A minibinder for a MarR family regulator from Kribbella, worked through one change at a time

The target is a MarR family winged helix-turn-helix transcriptional regulator from Kribbella, a member of a family of DNA-binding proteins.

Target sequence: MLNEAESRAWRNVAMMLHLVETMLERQVQREAGISHAHYKILVLLGDSPDRTLQLKALAQTLQFSISRISHAVTRLEGLGLVVRSPVPQVGKAFQATVTAAGLDVLRRVAPIQSEAIRQQIFGPLSSGEVELLDRIAVAIVGELAEPERP

The binder is a small helical protein of 71 residues, and it starts as the first baseline.

Starting binder sequence: MPFYFRYYFEAQARRLKRVAFRYLARGLIDDDDLREFRRYYDDFKRNPYANSLYLLQEFANRLARKARRRQ

Modelled complex:
């Protein structure tokens, strides 16, 4: 059972998470016509060697089901932003590669998101508050990001 | 390109290393297990990307299953 301070903090954190995700989703939809989840897939592929990742690696990193990743890749493929191919010499395993068009989406959207984050999240914060937020986020992410066991 | 995932990948790899050493210290895995873990860890350090972290995590999952059976 949460104590009074924890209950108050959780209510504020929950609203913050909702509003931040809503802001980011709206921006990506406006600028690229895809969901924020699709955009995260492009980011991850663009940051990878040969712009390619196994679907299982995408699922593990984003903590999505393999089914959710497969549907997202199908949608991105239909938009010309990724291509799917089998993983060589691994049966039934698939990988996705971001296309030049997908990289152009990243280049267009990233600066817009960075500016919105700077203004709307960090703008109201002092440098000490930014540092504290970083430490808090690292602690919580560490607990939540543990991969589910097979 | 933002380095959206770089800190996360490095933190996860360090956590997996701590867990593997803890299993060894408790006798739940052996030196051969840790040697193979280190091979995956070194590959991640050379190539700190989602595919190499995925492979490291999959091997760590095998160590965790072994450790559970020996507890």
């Amino acid at each position: 059972m949460l104590n009074e301070a924890e209950s108050r903090a959780w209510r504020n954190v929950a609203m913050m998470l909702h509003l931040v995700e809503t802001m980011l989703e709206r921006q990506v939809q406006r600028e690229a016509g895809i969901s924020h989840a699709h955009y995260k897939i492009l980011v991850l592929l663009g940051d990878s060697p040969d712009r390619t990742l196994q679907l299982k690696a995408l699922a593990q990193t984003l903590q999505f089901s393999i089914s959710r990743i497969s549907h997202a890749v199908t949608r991105l493929e239909g938009l010309g932003l990724v291509v799917r191919s089998p993983v060589p010499q691994v049966g039934k395993a698939f990988q996705a590669t971001v296309t030049a068009a997908g990289l152009d989406v990243l280049r267009r959207v990233a600066p817009i998101q960075s500016e919105a984050i700077r203004q709307q999240i960090f703008g109201p914060l002092s440098s000490g508050e930014v540092e504290l937020l970083d430490r808090i986020a690292v602690a919580i992410v560490g607990e939540l990001a543990e991969p589910e066991r097979p | 390109m933002p380095f959206y995932f770089r800190y996360y990948f490095e933190a996860q790899a360090r956590r997996l290393k701590r867990v593997a050493f803890r299993y060894l210290a408790r006798g739940l895995i052996d030196d051969d297990d840790l040697r193979e873990f280190r091979r995956y860890y070194d590959d991640f350090k050379r190539n700190p990307y989602a595919n190499s972290l995925y492979l490291l995590q999959e091997f760590a999952n095998r160590l965790a299953r072994k450790a559970r059976r020996r507890q």

The structures here are computed, and the effect of each sequence change is inferred from how a structure prediction model scores the interface; nothing is measured, and whether any of these designs really binds is unknown.

What happens with tyrosine in place of Phe5 and aspartate in place of Tyr7, both in the binder's first helix? This variant ranks higher than the starting design and becomes the baseline. Phe5 sits against the target's Val43, Leu44, Thr61 and Leu62, while Tyr5 keeps only Leu44 and Thr61. Tyr7 rests on the target's Val138, and Asp7 touches nothing steadily. The contacts shrink, so they do not explain the gain. One possibility is that a charged side chain is more at ease than an aromatic ring at a position with so little to hold.

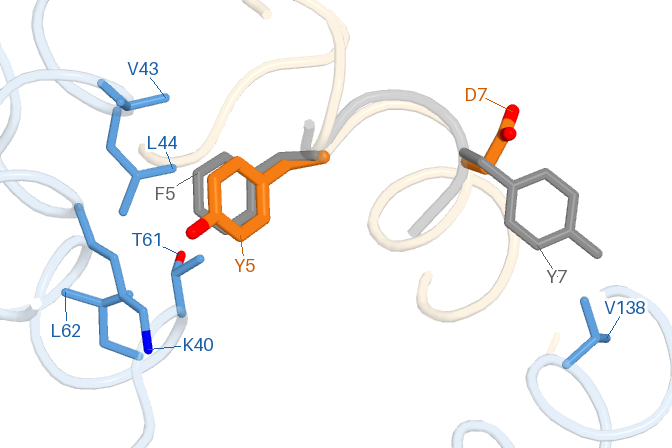
Close-up of tyrosine in place of Phe5 and aspartate in place of Tyr7, with the old side chains gray, the new ones orange and target residues including Val43, Leu44, Thr61, Leu62 and Val138 blue. The close-ups each come from a single predicted structure, whose polar contacts are dashed; the discussion ignores those that don't recur across predictions.

Does the binder tolerate glycine in place of Tyr23, in the first helix, together with histidine in place of Leu53, in the third? The pair is computed to be unfavorable, and the baseline stays. Little changes at the interface: residue 23 has no lasting contact with the target before or after, and residue 53 only grazes the target's Gln60 in both versions. The cause may therefore lie inside the binder, since glycine tends to loosen a helix. The two mutations are not separated here.

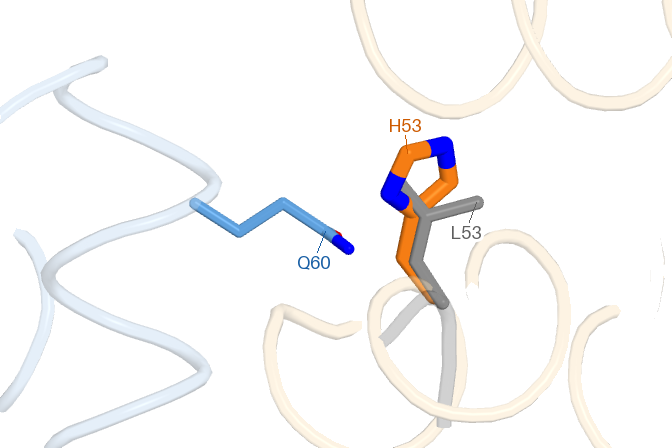
Close-up of histidine in place of Leu53, near the target's Gln60.

What if the third helix takes threonine in place of Leu53 and leucine in place of Asn61? This variant is predicted to diminish binding strongly, so the baseline holds. Thr53 still only brushes the target's Gln60. Leu61 gains a contact that Asn61 lacks, against the target's Glu148, and the backbone of the binder's Tyr4 picks up a hydrogen bond to the target's Asp47. New contacts clearly do not guarantee a better prediction. A greasy leucine beside a charged glutamate is a poor chemical match, which may be part of the problem.

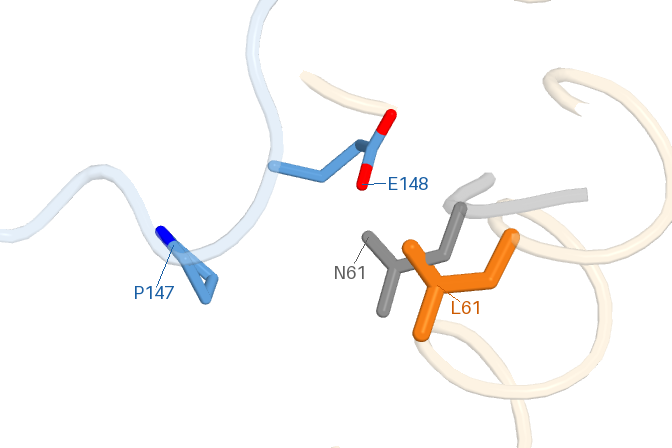
Close-up of leucine in place of Asn61, near the target's Pro147 and Glu148.

How does the interface respond to glycine in place of Gln12, valine in place of Arg15 and histidine in place of Ala50? It comes out far behind in the prediction, and the baseline is kept. Before the change, Gln12 lightly touches the target's Ala145, Arg15 lies along Glu146 and Pro147, and Ala50, in the third helix, sits against Leu53. Afterward the model cannot place these three residues with confidence, so their new contacts cannot be read. Histidine is much larger than alanine, and crowding at position 50 is one plausible cause, though the loss of Arg15's positive charge near Glu146 comes in the same variant.

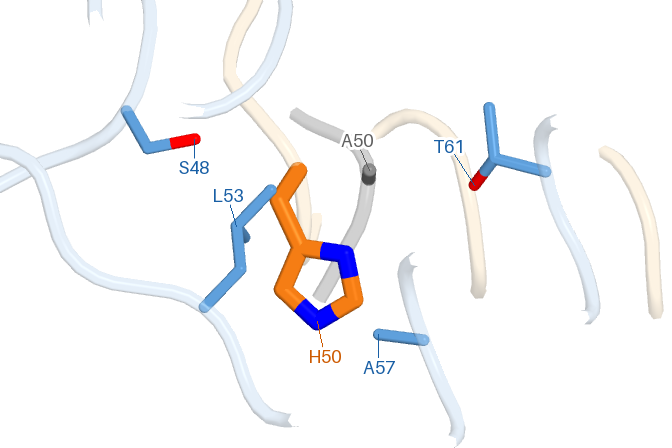
Close-up of histidine in place of Ala50, with the target's Ser48, Leu53, Ala57 and Thr61.

Would a more modest enlargement at position 50 fare differently, with valine in place of Ala50 and asparagine in place of Gln12? It too is expected to reduce affinity by a wide margin, and the baseline stays. Val50 reaches more of the target than alanine does, touching Leu53, Ala57 and Thr61. The side chain of the binder's Tyr8 gains hydrogen bonds to the backbone of Thr61 and to Gln63, and that of Tyr49 gains one to the backbone of Leu44. In exchange, Tyr5 loses Thr61, and Asn51 loses both Leu53 and its side-chain hydrogen bond to the backbone of Gln54. The added bulk may push the third helix out of register with its neighbors, although Asn12 changes at the same time.

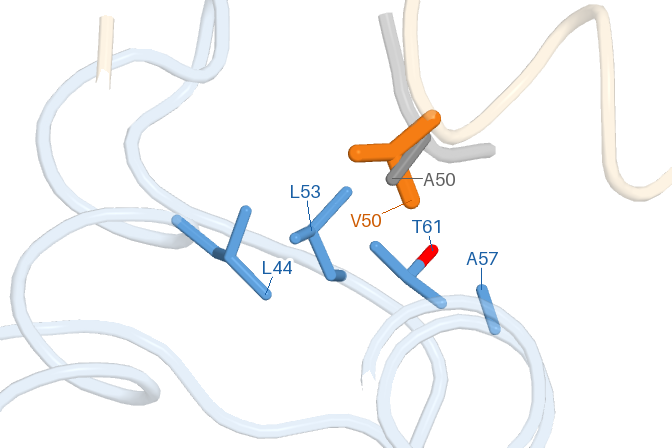
Close-up of valine in place of Ala50, with the target's Leu44, Leu53, Ala57 and Thr61.

In the loop that leads into the third helix, what do serine in place of Asn47 and asparagine in place of Tyr49 do? Together they are predicted to boost binding, and this variant is the new baseline. Asn47 has no steady partner on the target, while Ser47 lightly touches the target's Pro49. The binder's Tyr49 rests on that same proline, and so does Asn49. The contact survives with a much smaller side chain, which suggests that a compact polar residue is enough here and a large ring is not needed.

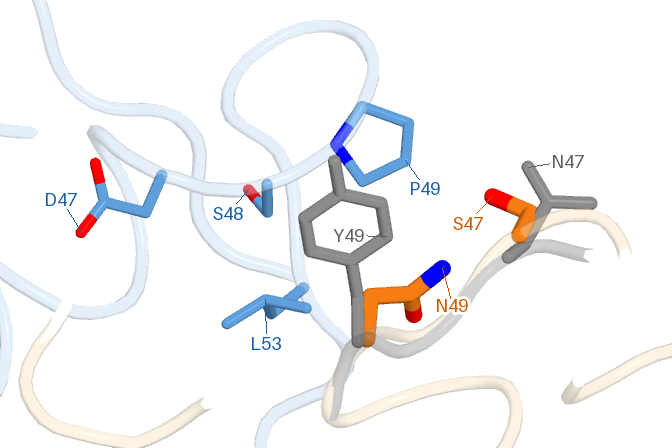
Close-up of asparagine in place of Tyr49 and serine in place of Asn47, with the target's Asp47, Ser48, Pro49 and Leu53.

Can the same region take glutamine in place of Ser47 and serine in place of Asn51? The variant ranks lower, and the baseline is unchanged. Gln47 loses the light touch on the target's Pro49. At the start of the third helix, Asn51 lies against Leu53 and Gln54 and its side chain hydrogen-bonds to the backbone of Gln54; Ser51 keeps only faint contact with Pro49 and Leu53. Serine is shorter than asparagine, so it probably cannot reach the same hydrogen bond, and that loss is a reasonable suspect.

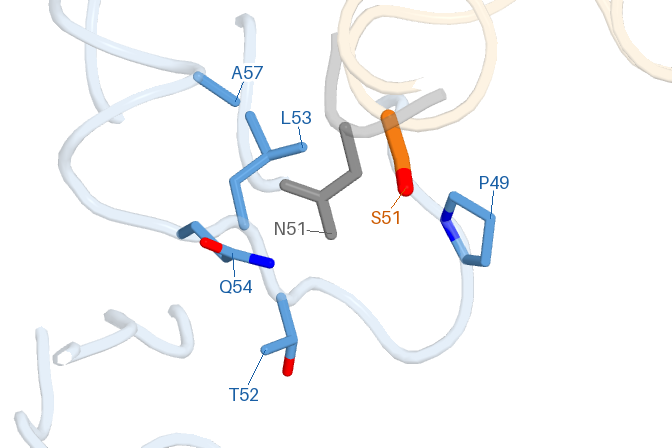
Close-up of serine in place of Asn51, with the target's Pro49, Thr52, Leu53, Gln54 and Ala57.

What about three mutations at the start of the chain: phenylalanine in place of Met1, glycine in place of Phe3 and leucine in place of Tyr4? This combination comes out ahead in the prediction and becomes the baseline. Met1 has no lasting contact, whereas Phe1 settles against the target's Ser114 and Ile117. Phe3 lies on Asp47; Gly3 instead offers its backbone for a hydrogen bond to that aspartate. Leu4 keeps the contact with Val43 that Tyr4 had, and the binder's Tyr5 gains Leu62. The likeliest reading is that an aromatic ring has found an apolar surface, but the three mutations arrive together and none can be credited alone.

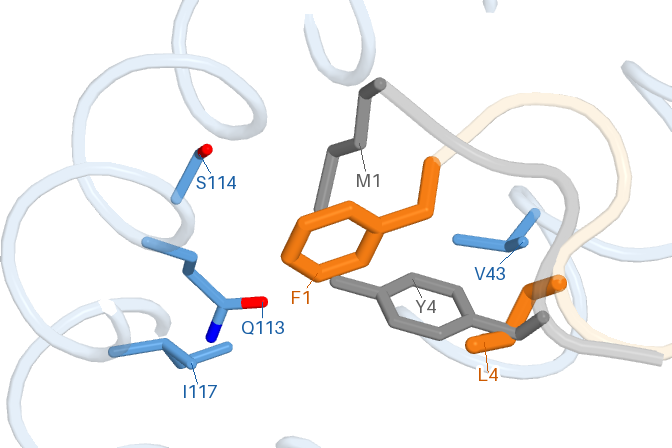
Close-up of phenylalanine in place of Met1 and leucine in place of Tyr4, with the old binder laid onto the new pose and the target's Val43, Gln113, Ser114 and Ile117.

Is there room for more aromatic rings at this end, with phenylalanine in place of both Pro2 and Leu4? The prediction is essentially level, so the baseline stays. Phe2 makes far more contact than Pro2, reaching Val43, Leu106 and Ala110 and adding a backbone hydrogen bond to Asp47. Phe4 exchanges its predecessor's hold on Val43 for a backbone hydrogen bond to Asp47. Meanwhile Phe1 moves off Ser114 and Ile117 to Leu106, with its own backbone hydrogen bond to Asp47, and Tyr5 swaps Leu62 for Val43. The rings seem to compete for the same apolar patch, so gains and losses roughly cancel.

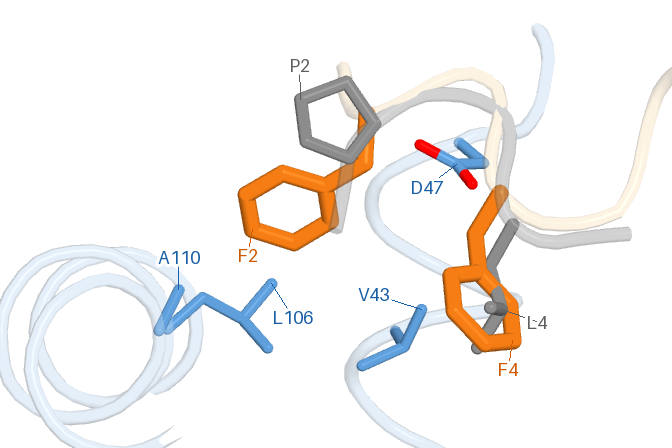
Close-up of phenylalanine in place of Pro2 and of Leu4, with the target's Val43, Asp47, Leu106 and Ala110.

Does a larger ring help in the third helix, with tryptophan in place of Tyr54, alongside alanine in place of Leu53 and isoleucine in place of Gln12? This variant is computed to be unfavorable, and the baseline remains. Trp54 keeps the target's Lys56, Ala57 and Gln60 and adds Gln54. Ile12 and Ala53 touch Ala145 and Gln60 as lightly as the residues they replace. The one listed loss is distant, Leu4 letting go of Val43. The contacts do not explain the result, though tyrosine may already fill the space at position 54 well enough.

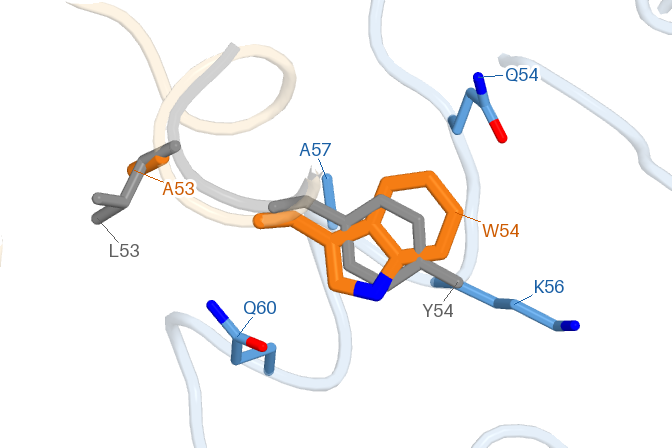
Close-up of tryptophan in place of Tyr54 and alanine in place of Leu53, with the target's Gln54, Lys56, Ala57 and Gln60.

What remains if alanine again replaces Leu53, this time with only asparagine in place of Gln12? The prediction ranks this lower as well, so the baseline is kept. Asn12 loses the light touch on the target's Ala145, Ala53 still only skims Gln60, and the neighboring Ala50 lets go of Ala57. Both new side chains are shorter than the old ones, which may leave this part of the interface slightly looser.

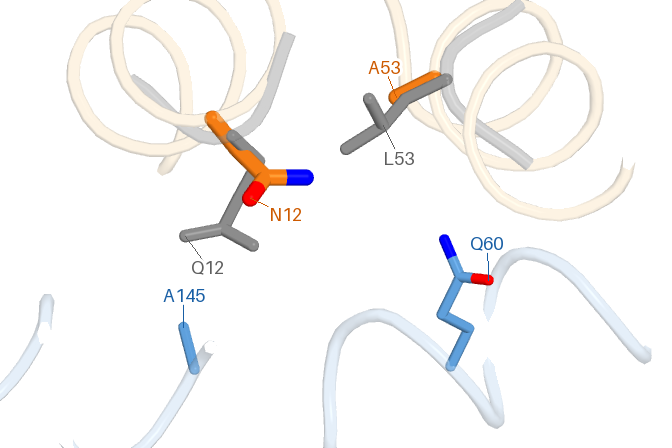
Close-up of alanine in place of Leu53 and asparagine in place of Gln12, with the target's Gln60 and Ala145.

Since the target shows a negative charge at Glu146, what do arginine in place of Gln12, arginine in place of Gln57 and tyrosine in place of Leu55 achieve? The outcome is about even, and the baseline does not change. Both new arginines form salt bridges with Glu146, Arg12 also sits against Ala145, and Arg57 keeps Gln60. Tyr55 hydrogen-bonds to the target's Gln54, while Tyr5 loses Leu62. Arg15 already lies beside Glu146, so further positive charge may have little left to add.

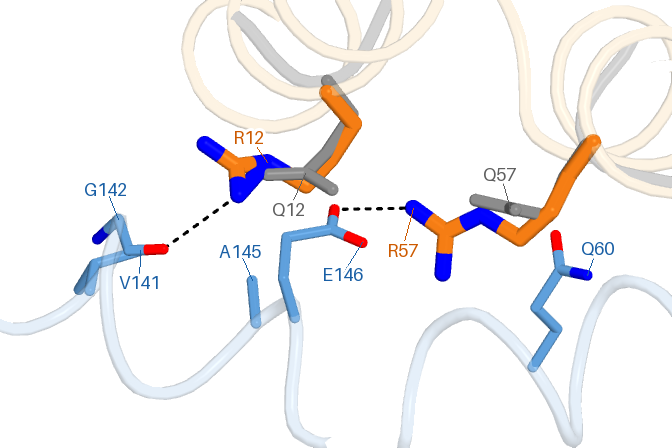
Close-up of arginine in place of Gln12 and of Gln57, with the target's Gln60, Val141, Gly142, Ala145 and Glu146.

How much do the small residue at position 3 and the leucine at position 4 matter, if tryptophan replaces Gly3 and isoleucine replaces Leu4? This variant comes out behind in the prediction, and the baseline holds. Trp3 only grazes Asp47 and no longer makes the backbone hydrogen bond that Gly3 makes. Ile4 has no steady contact, where Leu4 sits on Val43. Tyr5 picks up Val43, but Phe1 loses Ser114. A bulky indole probably has difficulty fitting where glycine lets the backbone come close to the target.

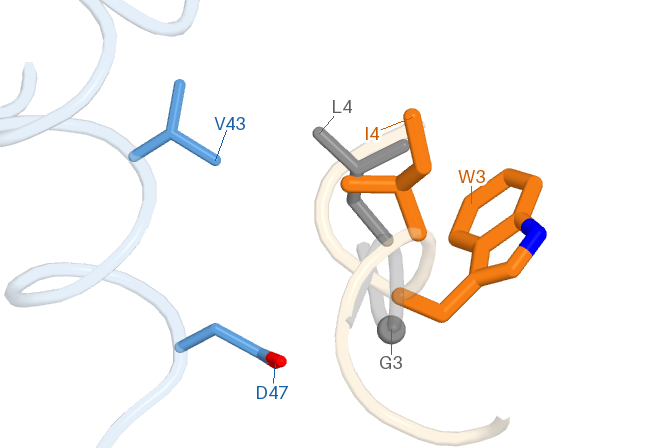
Close-up of tryptophan in place of Gly3 and isoleucine in place of Leu4, with the target's Val43 and Asp47.

What if the first side chain is removed, with glycine in place of Phe1, while serine replaces Leu53? The pair is expected to reduce affinity, and the baseline stays. Gly1 touches nothing steadily, so Ser114 and Ile117 are given up. Ser53 grazes Gln60 just as Leu53 does. Around them, Gly3 loses its backbone hydrogen bond to Asp47 while the backbone of Leu4 gains one, Tyr5 loses Leu62, and Ala50 loses Ala57. With no side chain to bury, residue 1 may no longer anchor the end of the chain.

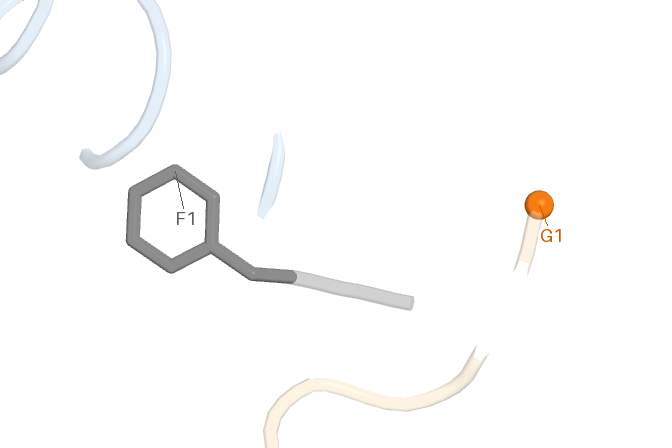
Close-up of glycine in place of Phe1, with the old binder laid onto the new pose and no target residue close enough to be drawn.

Does the picture change when glycine in place of Phe1 is paired instead with histidine in place of Asn49? It again ranks lower, leaving the baseline as it was. His49 still rests on the target's Pro49, so that contact is not what is missing. Gly1 once more has no lasting partner, Gly3 loses its hydrogen bond to Asp47, Tyr5 loses Thr61, and Ala50 loses Ala57. The shared feature of the two variants is the missing ring at position 1, which makes it a likely contributor, though neither variant tests it alone.

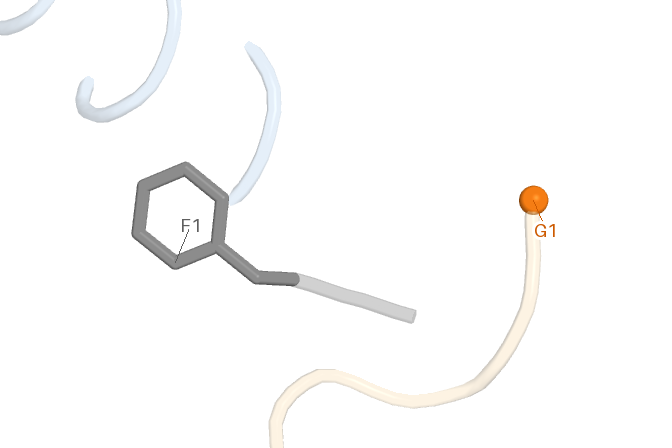
Close-up of glycine in place of Phe1, from the variant with histidine in place of Asn49, with the old binder laid onto the new pose and no target residue close enough to be drawn.

Could a longer polar side chain work in the third helix, with glutamine in place of Ala50, and arginine in place of Pro2? The combination is predicted to diminish binding severely, and the baseline is retained. Pro2 lightly touches Asp47, and Ala50 nestles against Leu53 and Ala57. In the variant, neither new residue is placed with confidence, so no new contacts can be described. Glutamine is much bulkier than alanine, and a lack of space at position 50 would fit the result, although Arg2 may contribute.

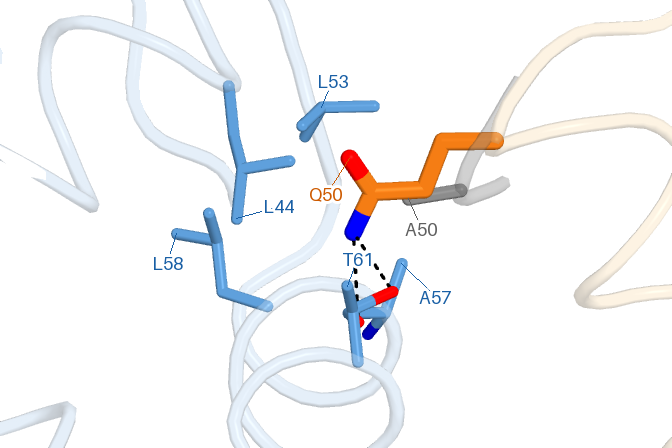
Close-up of glutamine in place of Ala50, with the target's Leu44, Leu53, Ala57, Leu58 and Thr61.

What does methionine in place of Phe1 do when phenylalanine also replaces Tyr5? The prediction barely moves, so the baseline stays. Met1 gives up the firm contact with Ser114 and Ile117 for faint touches on Tyr39, Val43, Asp47, Ala110 and Ser114. Phe5 keeps Leu44, Thr61 and Leu62 and adds Val43. Both residues at position 5 are aromatic and of similar size, so the pocket may accept either, but a gain there could also be hiding a loss at position 1.

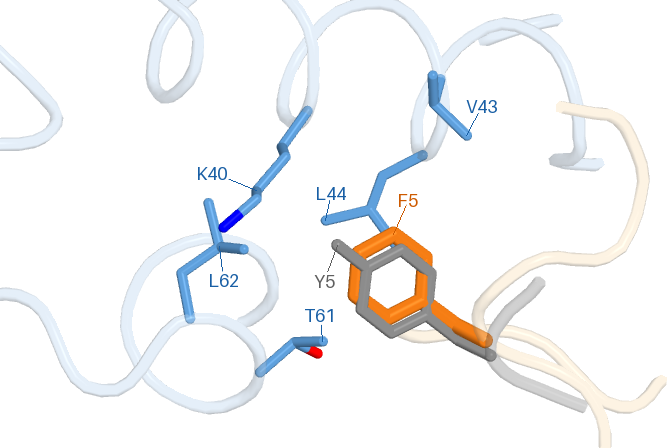
Close-up of phenylalanine in place of Tyr5, with the target's Lys40, Val43, Leu44, Thr61 and Leu62.

Would position 12 do better with a large ring, as tyrosine in place of Gln12, with tyrosine also in place of Arg68? This variant is computed to be unfavorable, and the baseline is unchanged. Tyr12 makes broader contact than Gln12, lying against Ala145, Glu146 and Pro147. Residue 68, in the third helix, has no steady contact in either version. The interface contacts do not account for the drop; losing a positive charge at position 68 is one possible factor.

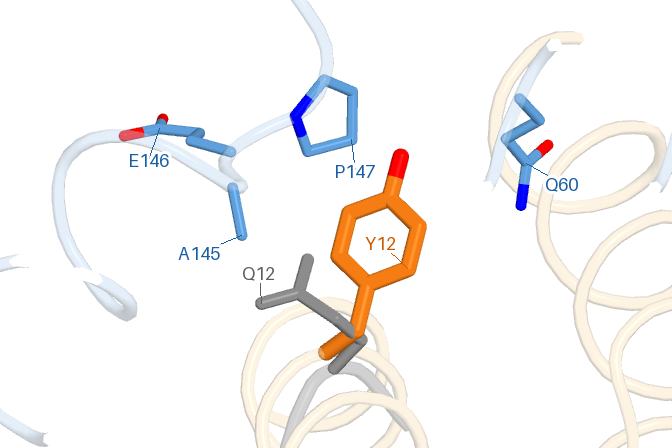
Close-up of tyrosine in place of Gln12, with the target's Gln60, Ala145, Glu146 and Pro147.

What do tyrosine in place of Pro2 and leucine in place of Asn49 do together? They come out far behind in the prediction, and the baseline stands. Tyr2 gains contact with Gly46 and Asp47, and Leu49 still sits on the target's Pro49. Yet Phe1 loses Ser114, Leu4 loses Val43, and Tyr5 loses Leu62. Those losses all lie near position 2, so the bulky tyrosine may be displacing its neighbors.

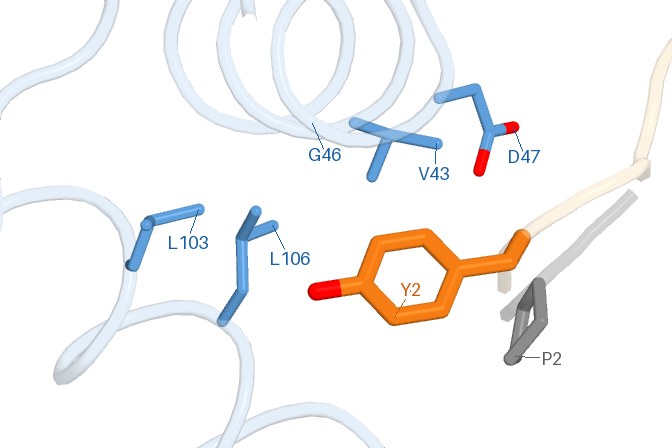
Close-up of tyrosine in place of Pro2, with the target's Val43, Gly46, Asp47, Leu103 and Leu106.

The best design overall is therefore the baseline set by the three mutations at positions 1, 3 and 4. It also carries Tyr5, Asp7, Ser47 and Asn49 from the earlier gains, and it is predicted to rank far above the starting design.

Final binder sequence: FPGLYRDYFEAQARRLKRVAFRYLARGLIDDDDLREFRRYYDDFKRSPNANSLYLLQEFANRLARKARRRQ

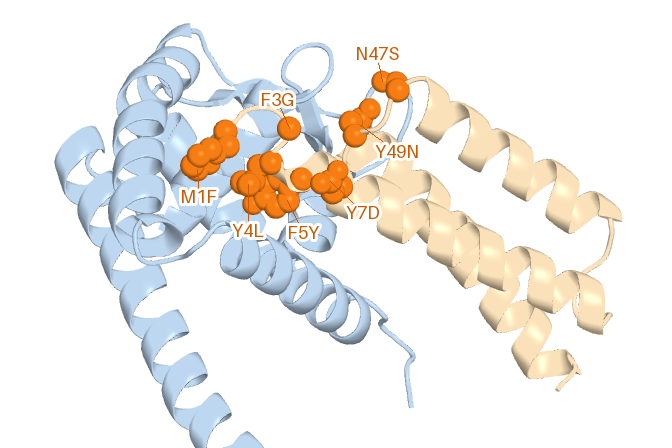
The whole final complex, with the target pale blue, the binder pale orange and the side chains that differ from the start shown as orange spheres.

What does this target want from a binder? The predictions favor an apolar start to the chain: a phenylalanine at position 1 against Ser114 and Ile117, a glycine at position 3 whose backbone can reach Asp47, a leucine at position 4 on Val43, and an aromatic residue at position 5 over Leu44, Thr61 and Leu62. Glycine at position 1 appears only in variants that fall behind, though always with a partner mutation. At position 2, proline is the safe choice: phenylalanine comes out level, while arginine and tyrosine appear in variants that drop sharply.

In the third helix, position 50 calls for alanine. Histidine, valine and glutamine each appear in a variant that falls far behind, always in company, and a tight fit against Leu53 and Ala57 would explain all three. Next to it, asparagine at 51 looks worth keeping for its hydrogen bond to the backbone of Gln54, and tyrosine at 54 for its broad contact with Lys56, Ala57 and Gln60. Leu53 is best left alone too, since every variant that replaces it ranks lower, even though its contact with the target is slight and the reason is unclear. At position 49, a small polar asparagine is enough to cover the target's Pro49.

Near Glu146, the predictions favor keeping Arg15, while extra arginines at 12 and 57 are tolerated without a clear benefit. No replacement of Gln12 improves the prediction. The broadest lesson is to avoid adding bulk just to collect contacts: several variants here touch more of the target and still rank lower, often as neighboring residues lose their places.